Student: What kind of surface does the binder cover? The target is a DUF5753 domain-containing protein from Streptomyces, and the binder is a 63-residue minibinder.

Target sequence: MPEGVPARGNPGRHRLRRTFLHNYENRVIPGILQTTGYAGHVFSCHCPPLDDEEIEGRVQTRLARHALLRRRPAPIVSFVLEQSVLTRPIGGEHVLKEQFHHLLDVARLRHVDIQVMPPTRRTHAALNGPIFLLETPEHEQLAYVEGQDGGSFVSDQARRNHLFTRYSLLRAQAHTPEDSLKLIREIAEAL

Starting binder: MSRRERRKEKRKAIKEFFDIVLDDYEITLSELIESGFSPEEVEKKEKQKEKIKKEAEEILEAV

Co-folded model of the target and the binder:
Amino acid sequence: MPEGVPARGNPGRHRLRRTFLHNYENRVIPGILQTTGYAGHVFSCHCPPLDDEEIEGRVQTRLARHALLRRRPAPIVSFVLEQSVLTRPIGGEHVLKEQFHHLLDVARLRHVDIQVMPPTRRTHAALNGPIFLLETPEHEQLAYVEGQDGGSFVSDQARRNHLFTRYSLLRAQAHTPEDSLKLIREIAEAL
Amino acid sequence: MSRRERRKEKRKAIKEFFDIVLDDYEITLSELIESGFSPEEVEKKEKQKEKIKKEAEEILEAV
């Protein structure tokens, strides 16, 4: 640690050997953050229609992935959600209220940041779908994006670097984590 | 931490990553169906899902 400056938080093992996971969403709540009710509604829109047993199975599979957020060691995770994701009427008032309270609960985890991107001209998501980024403990980068041509993993290193930079800009332009949680709470309260 | 343990940790992180990505693809497909995509467009998207799954497996194998 630099001399004369107090150590910031946990400068040791957490900073040196952690997985980083980043997700930008402009459509629905990220699957890893979805409640039972929200995920059930999403799967109920499937075509061809799923029967109730298959919906329940897919919901349970999705919910099992929530363990990633609480495992030891857990990744450091950030989410940037377009505000429109929060106003989409998935599942109705009750489902959404439960979903938003869950976001507030998950955000209490010290390794999880949830930020909301305000509706601005800079958020012209017509060309941008979800972005998923991973940095492994060995500092390797993986990136997945959806665009006009469908989705793919990004093999080109220069393009991967560009996507990590773009995500950093998205985080800088979004509401702070604290203001984002205030907004989520306000939206939930208005339901 | 040993080199073997580091590799195991890396593979776990990568597996978790593409499980999340593939799960998100299922969400996107459901949204497309709500938008009235034709059976041909749905079939094309299902083929893309298989391609993405294959790419993820190849990335994991190279680790």

Tutor: Its two helices cover strands rich in aromatic and leucine side chains, bordered by loops and helices bearing several arginines. All structures and outcomes here are computed, with no measurement behind them. Each trial edits the best design so far, which we call the parent sequence.

Student: Trial 1 makes R6→M, A13→L and E34→D. Does that enhance affinity, reduce it, or leave it alone?

Tutor: It is predicted to be neutral. Binder L13 rests against target T19, L134 and T136, where alanine hardly reached. M6 removes a positive charge near target R17, and D34 still meets target C45. Binder E16 and E55 lose packing, which may offset any gain.

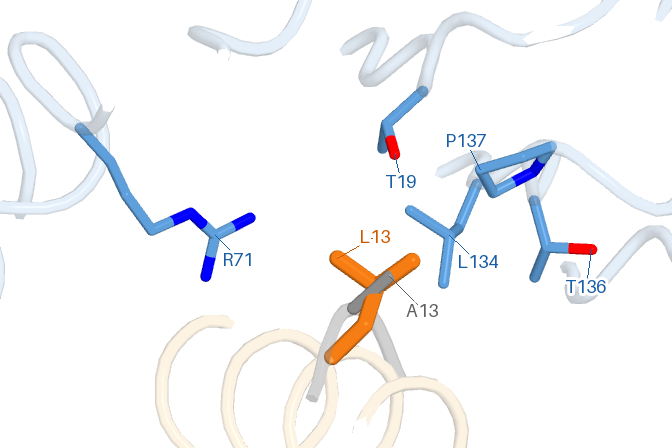
A13→L near target T19, L134 and T136, with the old side chain gray, the new one orange and target residues blue. These views use one predicted model apiece and draw its polar contacts as dashes; some don't hold up in repeat predictions, and the text doesn't count them.

Student: Are D19→E and V21→E, in trial 2, tolerated without loss of affinity?

Tutor: No, predicted affinity falls sharply, and no reliable binding arrangement emerges. In the parent sequence, D19 lies against target R65, and V21 against target F132, Y144 and F153. Burying a carboxylate among those rings is the likely problem, though the edits aren't separated.

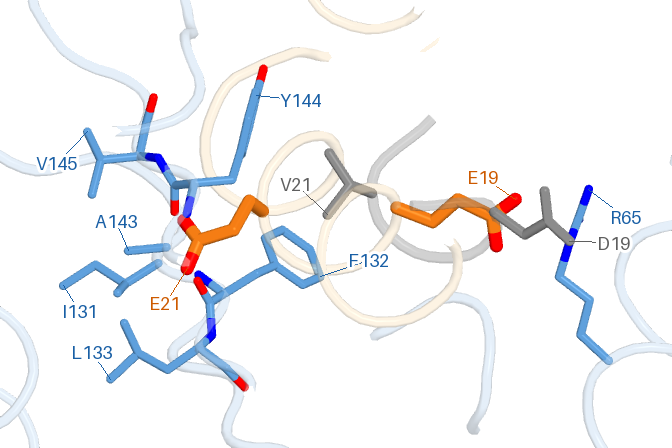
V21→E and D19→E, overlaid on the earlier pose, with target R65, F132 and Y144.

Student: Is trial 3, E9→V with A56→V, a stronger binder, a weaker one, or no different?

Tutor: A far weaker one, by prediction, with no trustworthy placement. Valine cannot keep binder E9's salt bridge to target R17, and at binder position 56 it may crowd target F153, which alanine already touches. Either could be responsible.

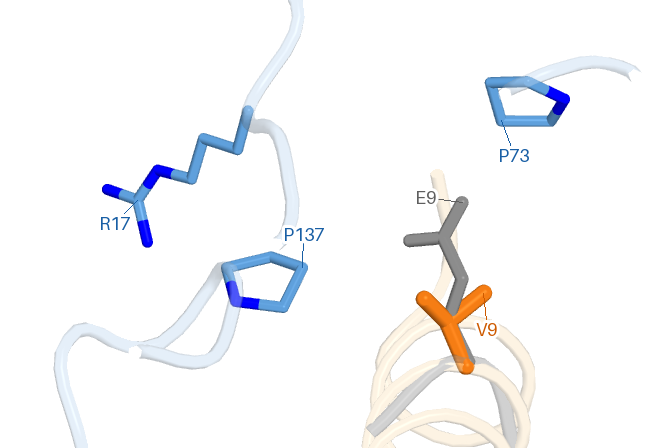
E9→V with target R17, P73 and P137.

Student: Are E9→F and F17→W likely to make the binder stickier in trial 4?

Tutor: No, it is expected to be less sticky. Binder W17 keeps phenylalanine's target partners, L21, F132, L133, L134, L142 and F153, and adds A143 and Y144. F9 trades the salt bridge with target R17 for contact with P137. That trade may be costly, but the contacts don't settle it.

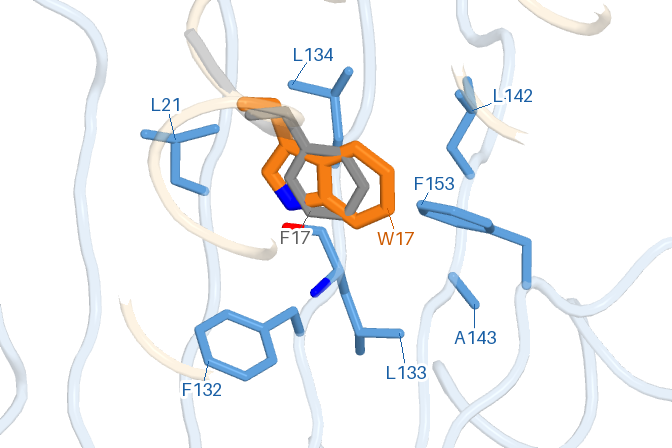
F17→W among target L21, F132, L134, L142 and F153.

Student: How would you classify trial 5, F17→W with E31→Y?

Tutor: As greatly enhancing predicted affinity, so both edits enter the parent sequence. Binder W17 again reaches target A143 and Y144. E31 touched target R27 and paired with R88; Y31 instead lies against V28 and R88, where a ring can suit both valine and arginine's flat charged group. Binder R6 also gains a salt bridge to target E138. Since trial 4 shares W17, the accompanying edits presumably explain the contrast, but neither edit here is isolated.

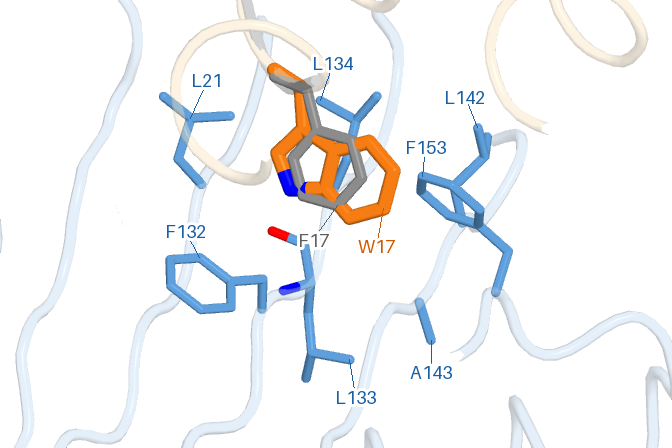
F17→W with target F132, L133, L134, A143 and F153.

Student: Does affinity hold with P39→K in trial 6?

Tutor: Yes, predicted affinity is about the same. Neither side chain at this spot in the binder's second helix steadily touches the target. P39 stays.

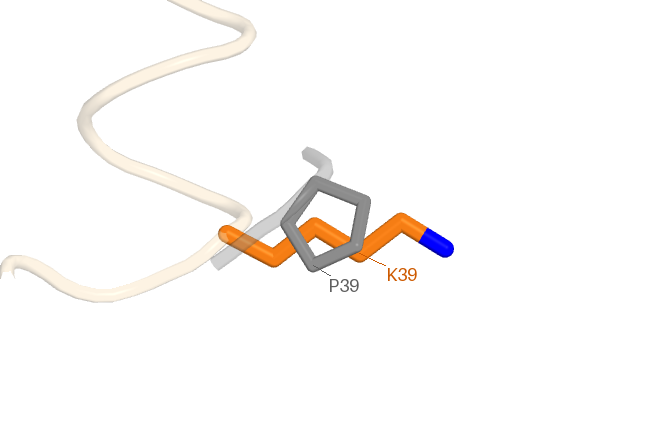
P39→K, with the old binder overlaid on the new pose and no target residue close enough to draw.

Student: Where does trial 7, W17→I, belong: stronger, weaker or unchanged?

Tutor: Much weaker in the prediction, which no longer places the binder reliably. W17 spans the target's hydrophobic strands, including F132, L134, L142 and F153. Phenylalanine also supports binding in the predictions, so the smaller, branched isoleucine probably cannot cover what an aromatic ring does.

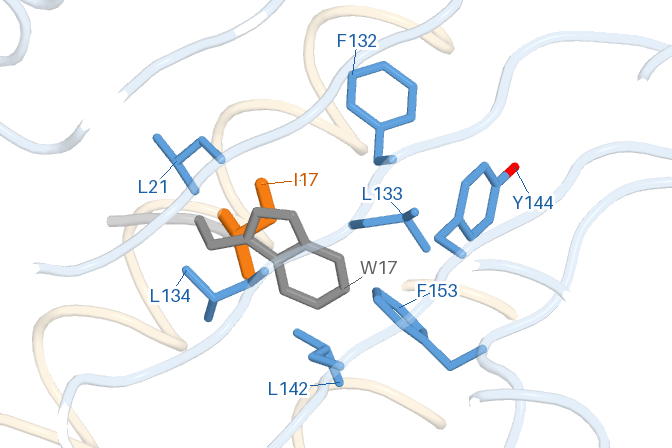
W17→I among target F132, L134, L142, Y144 and F153.

Student: Should T28→S and I52→L make trial 8 stickier?

Tutor: No, modelled binding is essentially unchanged. Binder S28 hydrogen-bonds to target R27 and E146, which threonine only grazed, while L52 meets target Y144 and F153 as isoleucine did. The new hydrogen bonds may merely replace bonds to water.

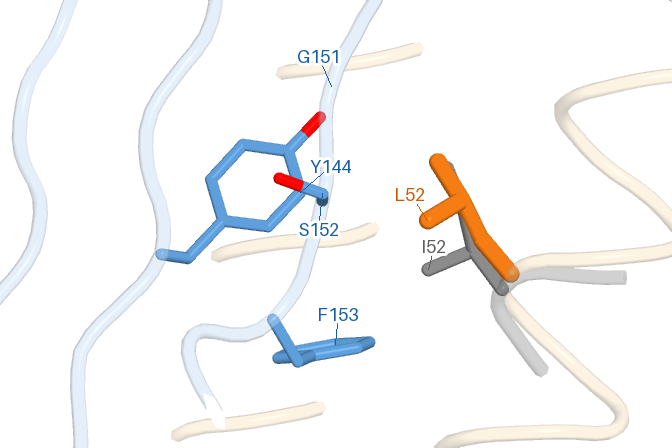
I52→L beside target Y144, G151 and F153.

Student: Is E34→M, trial 9, enhancing, reducing or neutral?

Tutor: It enhances predicted affinity, and M34 joins the parent sequence. Glutamate rested on target C45; methionine keeps that contact and reaches I90 in a target loop. A flexible, nonpolar side chain seems to suit these hydrophobic neighbors better than an acid.

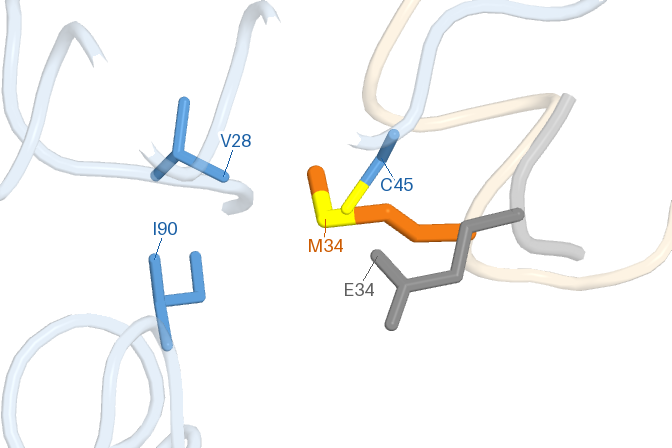
E34→M with target V28, C45 and I90.

Student: Does the binder tolerate A13→I, K45→W and K51→V in trial 10?

Tutor: Yes, and computed affinity even improves, so all three carry forward. Binder I13 extends alanine's contact with target T19 to L134 and P137. K45 only brushed a target loop, whereas W45 lies along E146, G147, D149 and G150, where glycines plausibly leave room for a flat ring. Binder position 51 has no lasting contact either way, while T28 gains a hydrogen bond to target E146. Added packing probably helps, but no single edit can take the credit.

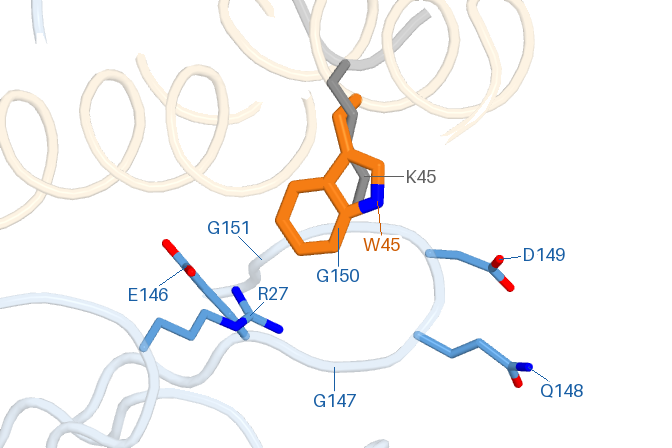
K45→W beside target E146, G147, D149 and G150.

Student: Is trial 11, I14→V with Y25→H, likely to be stickier?

Tutor: No, little change is predicted. Binder V14 keeps target L142 but gives up T136. H25, like tyrosine, only skims target Y144 and E146. The lost contacts appear to matter little.

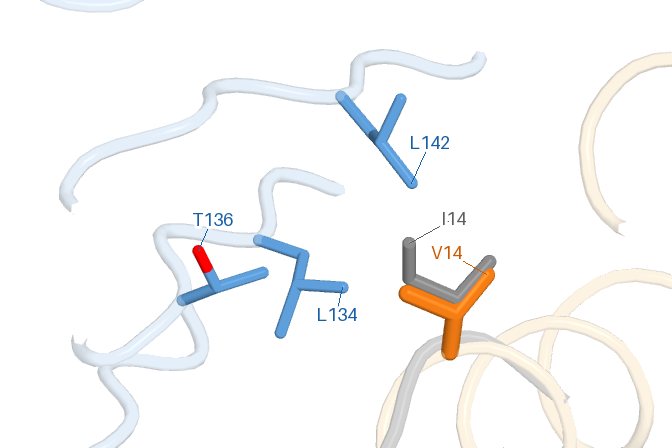
I14→V with target L134, T136 and L142.

Student: Which class fits trial 12, with R4→E, S30→N and I52→L?

Tutor: Neutral for predicted affinity. Binder position 4 has no persistent contact with either charge. N30 still touches target V42 but lacks serine's hydrogen bond to its backbone, and L52 keeps target Y144, G151 and F153. Binder E26 gains a salt bridge to target R58, perhaps compensating.

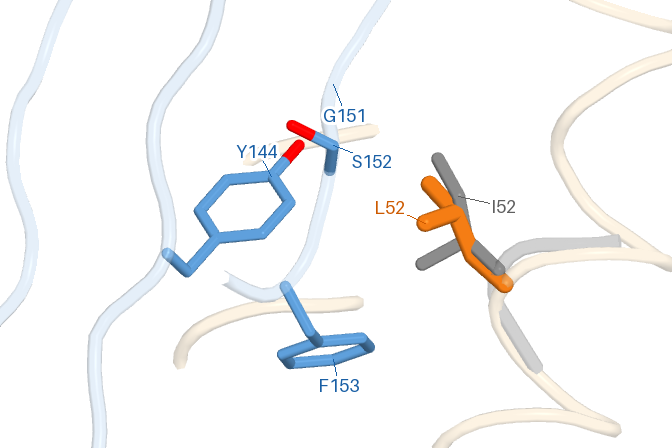
I52→L with target Y144, G151, S152 and F153.

Student: Can trial 13 take K44→Q and Q48→R without losing affinity?

Tutor: Yes, modelled affinity stays level. Binder Q44 loses lysine's salt bridge to target D149. R48 swaps glutamine's packing on target G150 for a hydrogen bond to the G151 backbone. These changes may be minor, or may cancel.

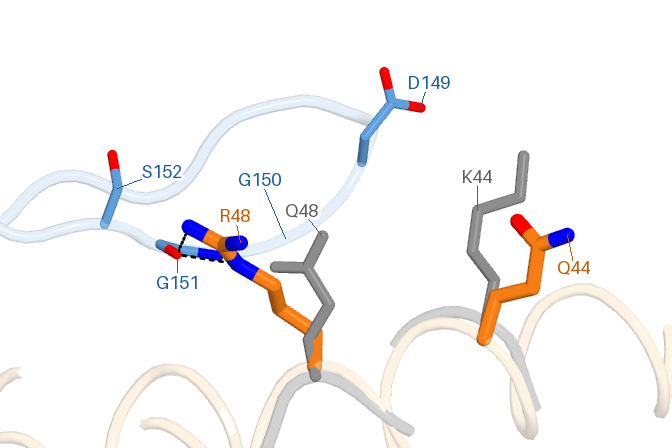
Q48→R and K44→Q near target D149, G150 and G151.

Student: Stronger, weaker or no change for S30→N alone, in trial 14?

Tutor: No change is predicted. Here binder N30 keeps both of serine's interactions with target V42, the packing and the backbone hydrogen bond. Either small polar residue seems to serve.

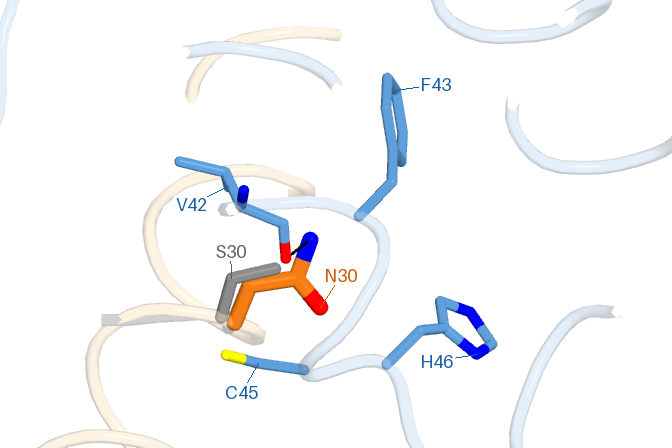
S30→N beside target V42, F43 and C45.

Student: Would E41→K make the binder stickier in trial 15?

Tutor: No, it is expected to bind about equally. Binder E41 had no regular partner, while K41 hydrogen-bonds to the backbone of target Q148. Binder T28 and I52 lose some packing, possibly cancelling a modest benefit.

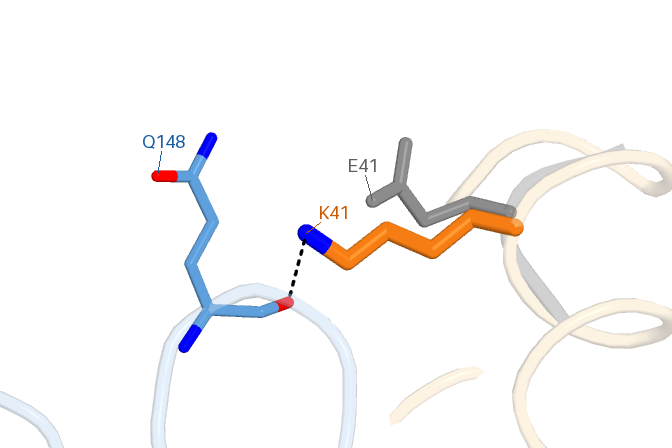
E41→K with target Q148.

Student: How do K10→M, D24→V and E26→P classify in trial 16?

Tutor: As strongly reducing predicted affinity. Binder M10 keeps target T136 and adds E138, but loses the salt bridge to E140. V24 still meets target F132 but loses aspartate's hydrogen bond to the G31 backbone. Binder position 26 hardly touches target R62 before or after, yet proline lacks a backbone NH and could distort the first helix. Any of these might contribute.

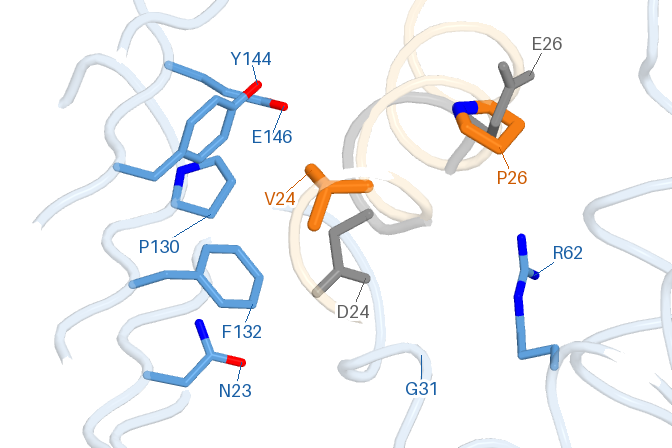
D24→V and E26→P with target G31, R62 and F132.

Student: Is Q48→R tolerated by itself, in trial 17?

Tutor: Yes, with computed affinity about unchanged. Binder R48 again exchanges packing on target G150 for a hydrogen bond to the G151 backbone. Together with trial 13, this suggests that binder K44's salt bridge is dispensable, at least alongside R48.

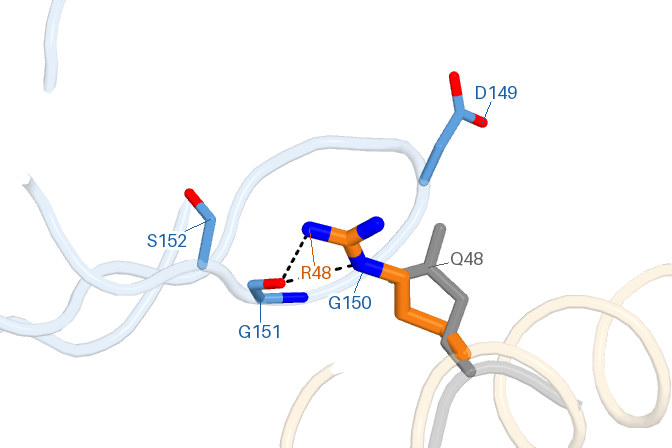
Q48→R beside target G150, G151 and S152.

Student: Which design comes out best overall?

Tutor: The one from trial 10, predicted to bind far better than the start. It carries A13→I, F17→W, E31→Y, E34→M, K45→W and K51→V, and its interface is modelled with confidence.

Final binder: MSRRERRKEKRKIIKEWFDIVLDDYEITLSYLIMSGFSPEEVEKWEKQKEVIKKEAEEILEAV

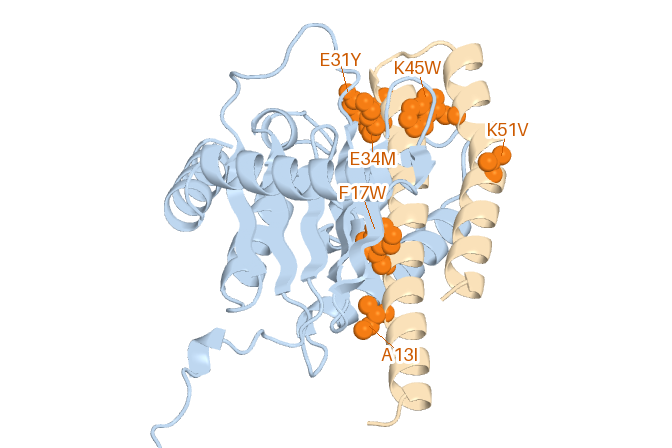
The final complex, with the target pale blue, the binder pale orange and side chains that differ from the start as orange spheres.

Student: So what does this target want from a binder?

Tutor: The predictions favor a hydrophobic center over target F132, L134, L142, Y144 and F153. The binder supplies an aromatic ring at 17, surrounded by nonpolar I13, I14, F18, I20, V21, I52, A56 and I59. Farther out, they favor a flexible hydrophobe at binder position 34, the only gain traced to a single edit. Aromatic residues at 31, against target V28 and R88, and at 45, along the target's glycine-rich loop, belong to favored combinations. The best design also keeps polar anchors: binder K10 with target E140, D23 with target R62 and R65, and D24 with the backbone of target G31.

The predictions argue against isoleucine at binder position 17. Less certainly, because the edits came in groups, they warn against charge at 21, extra bulk at 56, hydrophobic replacements for E9, K10 or D24, and proline within the first helix. Conservative swaps and new hydrogen bonds around the rim make little predicted difference.